Learning from mutants of an antibody against a pentapeptide repeat-containing protein

The target is a pentapeptide repeat-containing protein from *Paucilactobacillus nenjiangensis*; the sequence shown may be one domain of it: MNQATVDKMIVEHEQWLDDHETGNRADFSNLDLSSNSFAYHDLSYAIFDGANLSRADFEDDILNGTSFVGAIMIATDLSYAAMFGTDFQYAELTNAFVDDIYGAGVDFRHCLIDDFEEISQHISDARFDDEV
The starting antibody Fv, with heavy (VH) and light (VL) chains each numbered sequentially from their first residue: VH: DVQLQESGPSLVKPSQTLSLTCSVTGDSVSVRLWSWIRKFPGNRLEYMGFVNSTGTTKYNPSLKSRISITRDTSKNQYYLDLNSVTTEDTATYYCANNRKDYWGQGTLVTVSA VL: DIVLTQSPATLSVTPGNSVSLSCRASQSLMESLHWYQQKSHESPRLLIKYAKFLESGIPSRFSGSGSGTDFTLSINSVETEDFGMYFCQQALTRLRTFGGGTKLEIK

A model of the two together, with the target as the first chain:
């Protein structure tokens, strides 16, 4: 997607976080956002459900309560992000960069993860698929 | 290697505008979040505000009508302007990047008649 | 507005003893609380991120705990280099807030 359009949506989202009567909560559902940048923002409660976020940059974002349900996040950079109550159900997190992520109450049920050990270092009370 | 260096006047008269510059080397002011923080003589810290990668600014509510943070990406600098200062604005002013704990050395600004 | 209240304001300790510093938030931060140290004539230094994770290069005698509204910084066997100011900072939002600080001084 054109980065200027993405940046405008981010600015409106951050305005909405300050005052729900202004700005607009960002809904990036089902968009092709491959390689777009979201870094260094507060995207709490933004919606990325079903989006293509392959190689997208979320470095050092606040992602508290953000929804990535069913998102494609191949090689997505999540390094240094905060994620409290973040929803990754059904997401594909193959080859995602997860250095120094921090969070709690993150939902990883039904998602594809190849970096479980790194993710588990700093995420408390993560939810994974039910065991046998 | 990222370095931040504050520069500007050490003495400002009441009612004037305090203007400071932060010069950044080893990183770009256009792509990260850059902030100003001050320490009062009683050792209290106050987070003043920031400018982020999209040029969005947010300010401490206690300062919001008096403060402006801007940047010049061609010089790789960002700035603090604090209007209508009083003696209560006497403090050491720091520029900082919070993620990797990069801080300038600080510059003491005294507001005195 | 998020308000952070640190206690005590001043803590006197003999080197070798252990101490705990308190930070209380006016609303839940979950675990989004950092601790900073500032010694005389120095810039602040990050000690602990997200309540409990020690920053690289910080001695293991420092530790943090807590979540929600109540947070603690602990220093086991205080050394002479540890005297100075300690601040908590909320990191729940991009516009950060500092606590009022605790001065750690030699008894």
């Amino acid at each position: 997607m054109n980065q200027a359009t993405v940046d405008k949506m981010i600015v409106e989202h951050e305005q909405w976080l300050d005052d729900h009567e202004t700005g607009n909560r960002a809904d990036f559902s089902n968009l092709d956002l491959s390689s777009n940048s979201f870094a260094y923002h507060d995207l709490s409660y933004a919606i990325f459900d079903g989006a293509n976020l392959s190689r997208a940059d979320f470095e050092d974002d606040i992602l508290n309560g953000t929804s990535f349900v069913g998102a494609i996040m191949i090689a997505t950079d999540l390094s240094y992000a905060a994620m409290f109550g973040t929803d990754f159900q059904y997401a594909e997190l193959t080859n995602a960069f997860v250095d120094d992520i921090y969070g709690a109450g993150v939902d990883f049920r039904h998602c594809l993860i190849d970096d479980f050990e790194e993710i588990s270092q700093h995420i408390s009370d993560a939810r994974f698929d039910d065991e046998v | 290697d990222v370095q931040l260096q504050e520069s500007g006047p050490s003495l400002v008269k009441p009612s004037q505008t305090l203007s400071l510059t932060c010069s950044v080397t080893g990183d770009s002011v256009s792509v990260r979040l850059w902030s100003w923080i001050r320490k009062f003589p009683g050792n209290r810290l106050e987070y003043m505000g920031f400018v982020n990668s999209t040029g969005t600014t947010k300010y401490n509510p206690s300062l919001k009508s008096r403060i402006s943070i801007t940047r010049d990406t061609s010089k790789n600098q960002y700035y603090l302007d604090l209007n209508s200062v009083t003696t209560e604005d006497t403090a050491t002013y720091y520029c900082a990047n919070n993620r990797k704990d990069y801080w300038g050395q600080g510059t003491l600004v005294t507001v005195s008649a | 507005d998020i308000v952070l209240t640190q206690s005590p304001a001043t803590l006197s300790v003999t080197p070798g003893n252990s101490v705990s510093l308190s930070c209380r938030a006016s609303q839940s931060l979950m675990e989004s609380l950092h601790w900073y140290q500032q010694k005389s004539h120095e810039s602040p230094r990050l000690l602990i991120k997200y309540a409990k994770f020690l920053e690289s290069g910080i001695p293991s005698r420092f530790s943090g705990s807590g979540s929600g509204t109540d947070f603690t910084l602990s220093i086991n066997s205080v050394e002479t280099e540890d005297f100075g100011m300690y601040f908590c900072q909320q990191a729940l939002t991009r516009l950060r807030t500092f606590g009022g600080g605790t001065k750690l001084e030699i008894k």
Every structure and every binding outcome here is a structure prediction model's computation, and none has been measured in an assay.

1. What happens when four positions change at once: heavy-chain leucine 33 to isoleucine, heavy-chain asparagine 52 to threonine, light-chain glutamate 31 to aspartate and light-chain arginine 94 to serine? In the starting design, our first baseline, heavy-chain Leu33 in CDR-H1 only grazes target Tyr40, and Asn52 in CDR-H2 hydrogen-bonds target His41. Light-chain Glu31 in CDR-L1 packs against target Phe84. Light-chain Arg94 in CDR-L3 hydrogen-bonds the backbone of target His41 and Asp60 and lies against Ile62. This mutant is predicted to be very harmful, and the baseline stays. The model finds no reliable placement for it, so no new contacts can be read. One likely factor is that serine is too short and uncharged to replace Arg94, though the four mutations cannot be separated.

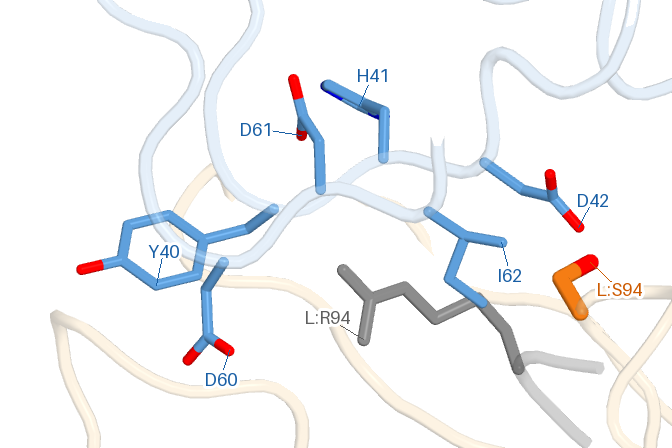
Light-chain arginine 94 to serine, with the old side chain in gray, the new one in orange and target residues, including His41, Asp60 and Ile62, in blue. In every panel, a dashed line is a polar contact in that particular model; the description keeps to bonds found in a majority of the models.

2. Would heavy-chain asparagine 52 to threonine fare differently when paired with heavy-chain arginine 99 to methionine? Asn52 hydrogen-bonds target His41. Arg99, in CDR-H3, hydrogen-bonds target Tyr40, forms a salt bridge with Glu59 and packs on Asp60 and Tyr80. Predicted binding is weaker, and neither mutation is kept. Thr52 has no steady contact with the target, and Met99 keeps only its packing on Asp60. Light-chain Arg94 gains a salt bridge with target Glu14 but loses its hydrogen bond to the backbone of Asp60. Methionine carries no charge to pair with Glu59, which probably contributes, but the loss at position 52 may matter too.

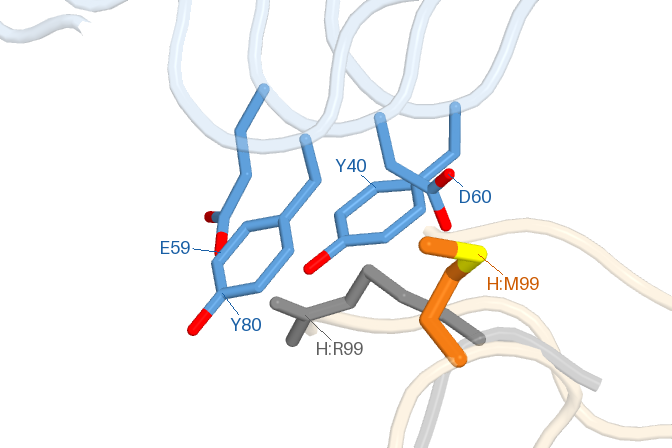
Heavy-chain arginine 99 to methionine, near target Tyr40, Glu59, Asp60 and Tyr80.

3. Could an aromatic ring serve at heavy-chain position 99? This mutant takes arginine 99 to tyrosine, along with light-chain tyrosine 50 to glycine, leucine 92 to glycine and arginine 94 to threonine. Heavy-chain Arg99 has the contacts just described. Light-chain Tyr50 in CDR-L2 packs on target Ala82, Phe84 and Tyr102, Leu92 in CDR-L3 only brushes Ile62 and Asn64, and Arg94 holds His41, Asp60 and Ile62. The combination is expected to reduce affinity greatly, so the baseline is unchanged. Again the model offers no dependable pose. Glycine has no side chain with which to replace the ring of Tyr50, a plausible part of the loss, but no single mutation can be blamed.

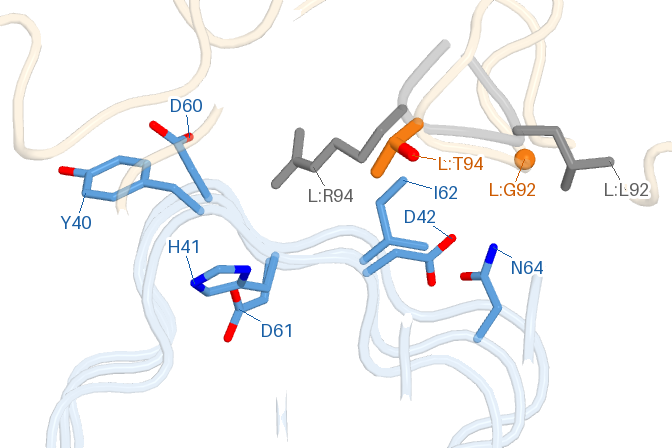
Light-chain arginine 94 to threonine and leucine 92 to glycine, near target His41, Asp60, Ile62 and Asn64.

4. Can a new positive charge help? Here heavy-chain threonine 56 becomes arginine and light-chain leucine 92 becomes methionine. Thr56, in CDR-H2, lightly touches target Val11 and Glu14, while Leu92 has only slight contact with Ile62 and Asn64. The pair is predicted to be harmless but no improvement, and it is not carried forward. Arg56 now packs on Glu14 and forms a salt bridge with Asp18, while Met92 does no more than leucine did. Perhaps the new salt bridge adds little because heavy-chain Lys58 already pairs with Asp18 in the baseline.

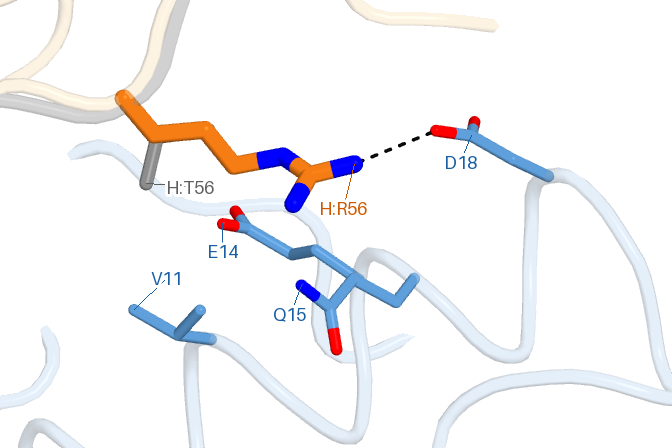
Heavy-chain threonine 56 to arginine, near target Val11, Glu14 and Asp18.

5. What if two heavy-chain arginines, 32 and 99, both become histidine? Arg32 in CDR-H1 hydrogen-bonds and packs on target Tyr40; Arg99 reaches Tyr40, Glu59, Asp60 and Tyr80. Predicted binding is about the same as the baseline's, which remains in place. His32 keeps both of its contacts with Tyr40. His99 gives up Tyr40 and Glu59 but hydrogen-bonds Asp60 and still packs on Asp60 and Tyr80. Histidine is both polar and aromatic, which may be why it can stand in for arginine at these two positions.

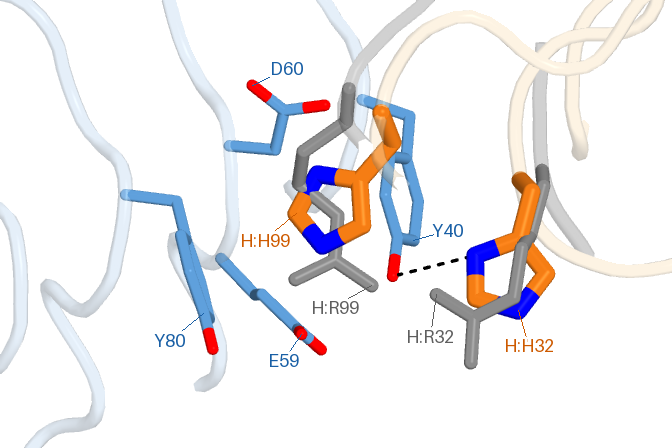
Heavy-chain arginine 99 to histidine and arginine 32 to histidine, near target Tyr40, Glu59, Asp60 and Tyr80.

6. Does tyrosine at heavy-chain position 99 do better in other company? It now comes with heavy-chain serine 53 to leucine, light-chain serine 32 to glycine and light-chain phenylalanine 53 to methionine. Heavy-chain Ser53 in CDR-H2 hydrogen-bonds target His41, and Arg99 has its salt bridge with Glu59. Light-chain Ser32 in CDR-L1 barely meets Phe84, and Phe53 in CDR-L2 packs on Tyr102 and His122. This mutant is predicted to bind far worse, and the baseline stands. Its placement is too uncertain to interpret. Tyrosine lacks the positive charge that arginine offers Glu59, a possible contributor among four.

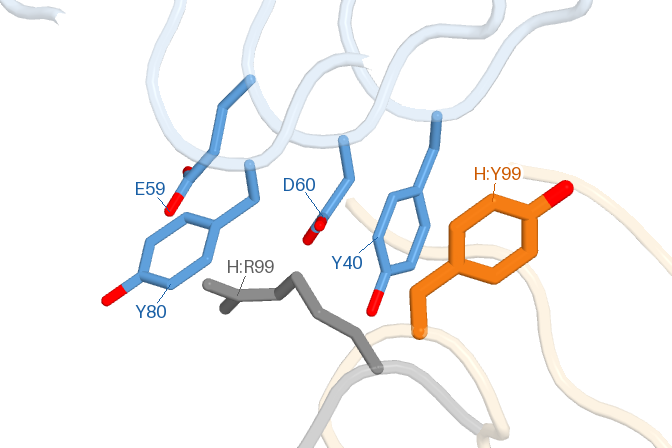
Heavy-chain arginine 99 to tyrosine, near target Tyr40, Glu59, Asp60 and Tyr80.

7. How much do some of the smaller contacts matter? Heavy-chain serine 53 becomes alanine and lysine 100 becomes glutamate, while light-chain methionine 30 becomes glutamate and glutamate 31 becomes aspartate. Ser53 hydrogen-bonds target His41, Lys100 in CDR-H3 barely reaches Tyr80, and light-chain Met30 and Glu31 both pack on Phe84. Predicted binding is essentially unchanged, and nothing is adopted. Heavy-chain Ala53 and Glu100 lack steady contacts, but light-chain Glu30 and Asp31 still pack on Phe84. Light-chain Lys52 loses its hydrogen bond to Ser124, while heavy-chain Asn98 gains packing on Tyr40 and a hydrogen bond to Asp60. Those gains may offset the losses.

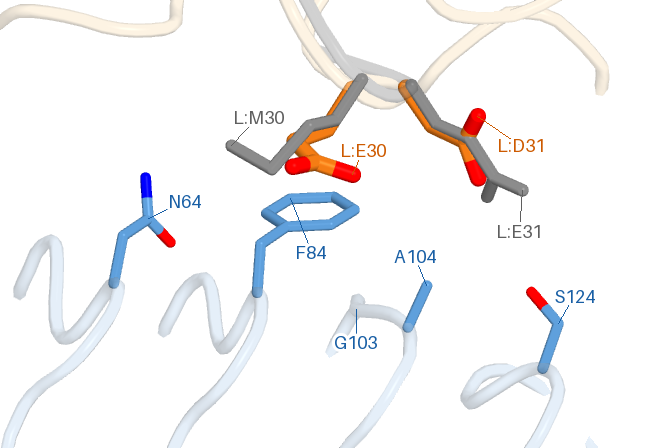
Light-chain glutamate 31 to aspartate and methionine 30 to glutamate, near target Phe84 and Ser124.

8. What do light-chain glutamate 31 to leucine and arginine 94 to proline do together? Glu31 packs on target Phe84, and Arg94 hydrogen-bonds the backbone of His41 and Asp60 while resting on Ile62. Affinity is expected to drop sharply, leaving the baseline as it was. No trustworthy pose emerges. Proline has neither arginine's length nor its charge, so losing the Arg94 contacts is a reasonable suspect, though leucine 31 is not cleared.

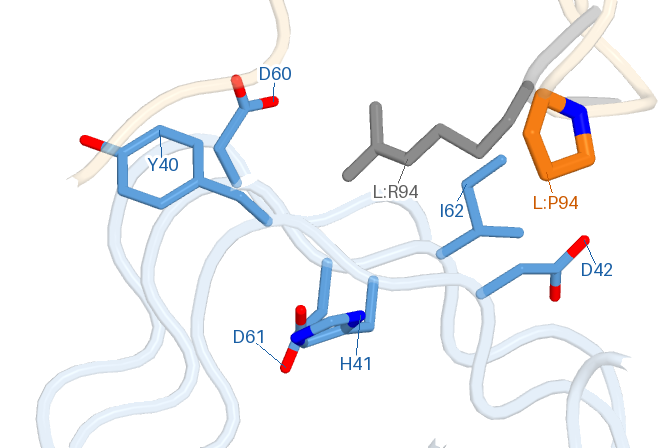
Light-chain arginine 94 to proline, laid onto the earlier design's pose, near target His41, Asp60 and Ile62.

9. Can four modest substitutions add up? Heavy-chain serine 53 becomes threonine and threonine 56 becomes leucine; light-chain serine 32 becomes threonine and phenylalanine 53 becomes isoleucine. Heavy-chain Ser53 hydrogen-bonds target His41, and Thr56 lightly touches Val11 and Glu14. Light-chain Ser32 barely meets Phe84, and Phe53 packs on Tyr102 and His122. The mutant is predicted to be very harmful, so the baseline holds. Yet heavy-chain Thr53 keeps the His41 bond and adds packing on Tyr40, Leu56 packs on Glu14, and light-chain Thr32 packs on Phe84. Light-chain Ile53 keeps Tyr102 but loses His122, and Lys52 loses Ser124. These contacts do not fully explain so large a drop.

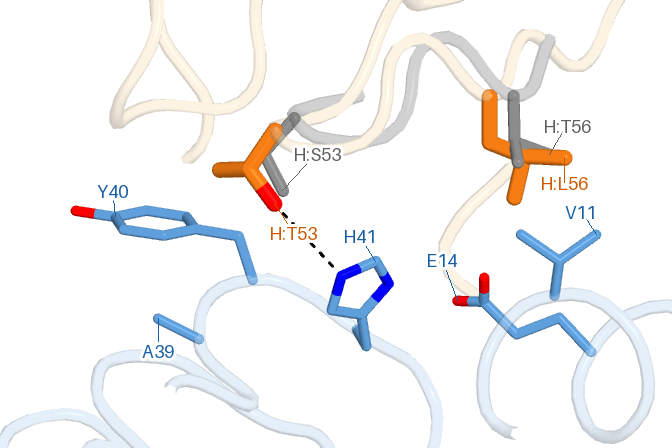
Heavy-chain serine 53 to threonine and threonine 56 to leucine, near target Glu14, Tyr40 and His41.

10. What follows from reversing a charge at light-chain position 52? Lysine 52 becomes glutamate, joined by light-chain arginine 94 to proline and by heavy-chain leucine 33 to isoleucine and threonine 56 to isoleucine. Lys52 in CDR-L2 hydrogen-bonds target Ser124, and Arg94 holds His41, Asp60 and Ile62. Heavy-chain Leu33 and Thr56 make only slight contacts, with Tyr40 and with Val11 and Glu14. Predicted binding is much reduced, and the baseline remains. The model cannot place this mutant with confidence. Proline's inability to replace arginine's charged reach may again contribute, but the other three changes blur the picture.

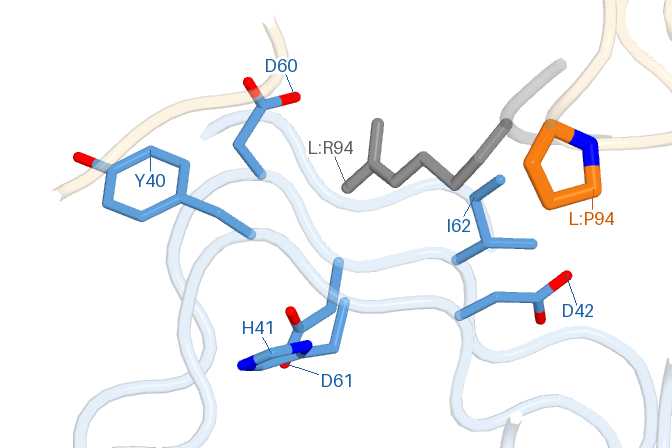
Light-chain arginine 94 to proline, near target His41, Asp60 and Ile62.

11. Does a hydroxyl group on the ring at light-chain position 53 matter? Phenylalanine 53 becomes tyrosine, alongside heavy-chain valine 31 to threonine. Phe53 packs on target Tyr102 and His122; Val31 in CDR-H1 barely touches Tyr40. This mutant is predicted to be helpful, and both mutations are carried into a new baseline. Tyr53 keeps the packing and adds a hydrogen bond to the backbone of His122. Light-chain Glu31 also gains a hydrogen bond to Ser124, while heavy-chain Thr31 has no steady contact. Tyrosine offers an aromatic face plus a polar group, a likely source of the gain, though the two mutations were not tested apart.

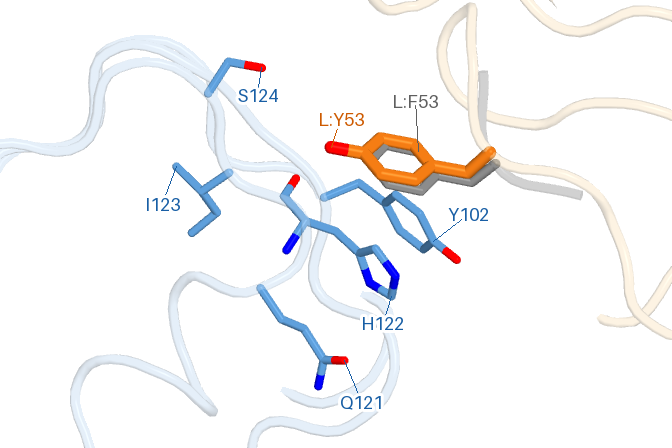
Light-chain phenylalanine 53 to tyrosine, near target Tyr102, His122 and Ser124.

12. Can lysine take over from arginine? On the new baseline, heavy-chain threonine 31 and arginine 32 both become lysine, light-chain glutamate 31 becomes glutamine, and light-chain arginine 94 becomes lysine. Thr31 has no steady contact, and heavy-chain Arg32 hydrogen-bonds and packs on target Tyr40. Light-chain Glu31 packs on Phe84 and hydrogen-bonds Ser124, while Arg94 holds His41, Asp60 and Ile62. Predicted binding is improved again, and all four mutations enter the baseline. Light-chain Lys94 packs on His41 and Ile62, hydrogen-bonds the backbone of Asp60 and forms a salt bridge with Asp60. Gln31 keeps Phe84 but not Ser124, and heavy-chain Lys32 keeps only its packing. The opposite charges of Lys94 and Asp60 may help, but credit belongs to the set.

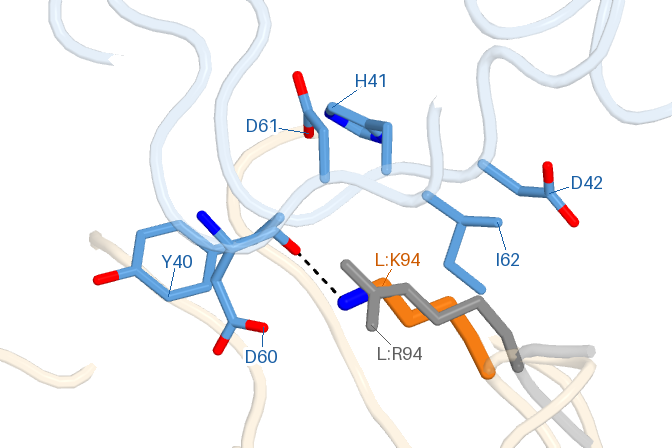
Light-chain arginine 94 to lysine, near target His41, Asp60 and Ile62.

13. How far can the light chain's patch around target Tyr102 be altered? Light-chain lysine 49 becomes leucine, tyrosine 50 becomes glutamine and tyrosine 53 becomes serine, while heavy-chain asparagine 98 becomes serine. Lys49, a framework residue, hydrogen-bonds and packs on Tyr102. Tyr50 packs on Ala82, Phe84 and Tyr102, and Tyr53 on Tyr102 and His122. Heavy-chain Asn98 packs on Tyr40 and hydrogen-bonds Asp60. The mutant is predicted to bind far worse, and the baseline is kept. Light-chain Leu49 and Ser53 lose steady contact, Gln50 retains only Tyr102, and heavy-chain Ser98 keeps Tyr40 but not Asp60. Removing two aromatic rings probably strips away much of the packing, although all four mutations could contribute.

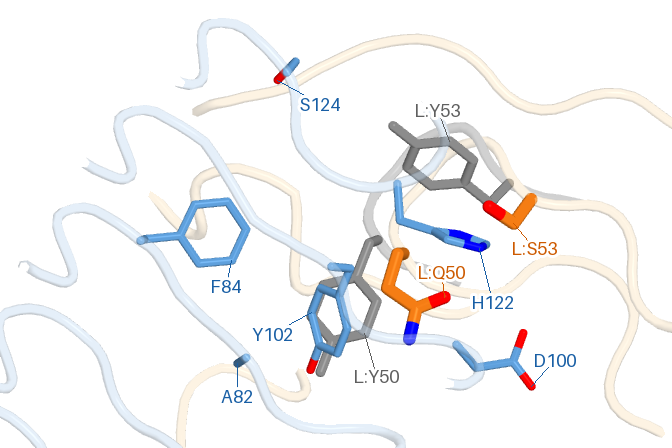
Light-chain tyrosine 50 to glutamine and tyrosine 53 to serine, near target Phe84, Tyr102 and His122.

14. Is a negative charge tolerated beside a negative target residue? Heavy-chain threonine 54 becomes aspartate, with light-chain leucine 33 to valine. Thr54 in CDR-H2 packs on target Asp7 and His41; Leu33 in CDR-L1 has no steady contact. The change is predicted to be neutral, so the baseline does not move. Asp54 sits near the like-charged Asp7 but hydrogen-bonds His41. Heavy-chain Asn52 gains a hydrogen bond to the backbone of Tyr40, while Ser53 loses His41. The new hydrogen bonds may balance the repulsion.

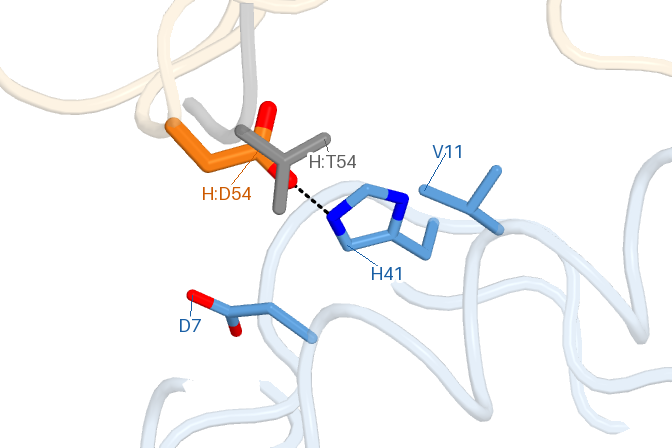
Heavy-chain threonine 54 to aspartate, near target Asp7 and His41.

15. Does that aspartate behave differently among other changes? Heavy-chain threonine 54 to aspartate now joins serine 28 to leucine and serine 53 to asparagine, plus light-chain methionine 30 to leucine. Thr54 packs on target Asp7 and His41, Ser53 hydrogen-bonds His41, Ser28 in CDR-H1 has no steady contact, and light-chain Met30 packs on Phe84. Predicted binding is again roughly level with the baseline, which stays. Asp54 repeats its closeness to Asp7 and its bond to His41, heavy-chain Asn53 packs on Tyr40, and light-chain Leu30 still packs on Phe84. Leucine, like methionine, is nonpolar, which suits that last contact.

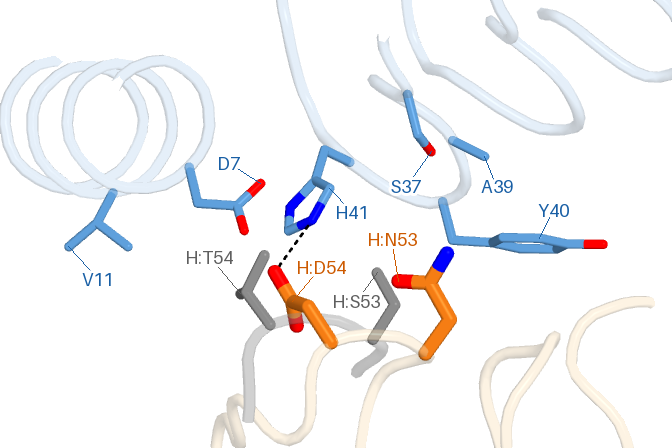
Heavy-chain threonine 54 to aspartate and serine 53 to asparagine, near target Asp7, Tyr40 and His41.

The best design is therefore the mutant from paragraph 12, predicted to bind far better than the starting antibody: VH: DVQLQESGPSLVKPSQTLSLTCSVTGDSVSKKLWSWIRKFPGNRLEYMGFVNSTGTTKYNPSLKSRISITRDTSKNQYYLDLNSVTTEDTATYYCANNRKDYWGQGTLVTVSA VL: DIVLTQSPATLSVTPGNSVSLSCRASQSLMQSLHWYQQKSHESPRLLIKYAKYLESGIPSRFSGSGSGTDFTLSINSVETEDFGMYFCQQALTKLRTFGGGTKLEIK

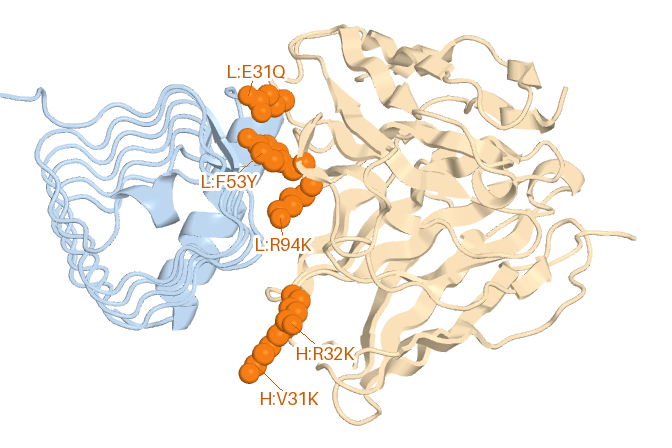
The whole final complex, with the target in pale blue, the binder in pale orange and the side chains that differ from the start as orange spheres.

What does this target want from a binder? The predictions favor a long, positively charged side chain at light-chain position 94, near target Asp60. Arginine and lysine appear in the good designs, while serine, threonine and proline appear only in mutants that fare far worse, always with other changes. They also favor aromatic rings at light-chain positions 50 and 53, against Phe84, Tyr102 and His122. Tyrosine at 53 belongs to an improved pair; methionine, isoleucine and serine there, like glycine or glutamine at 50, occur only in greatly weakened combinations.

On the heavy chain, arginine or histidine is favored at position 99, whereas methionine and tyrosine appear only in weaker mutants. Asparagine 52 looks worth keeping, since both mutants with threonine there do worse. Lys58 pairs with target Asp18 throughout the accepted designs, but was never varied. Position 32 accepts arginine, histidine or lysine beside Tyr40, and position 54 tolerates threonine or aspartate. The main things to avoid are short or uncharged replacements at light-chain 94 and the loss of light-chain aromatic rings, with the caution that neither was tested alone.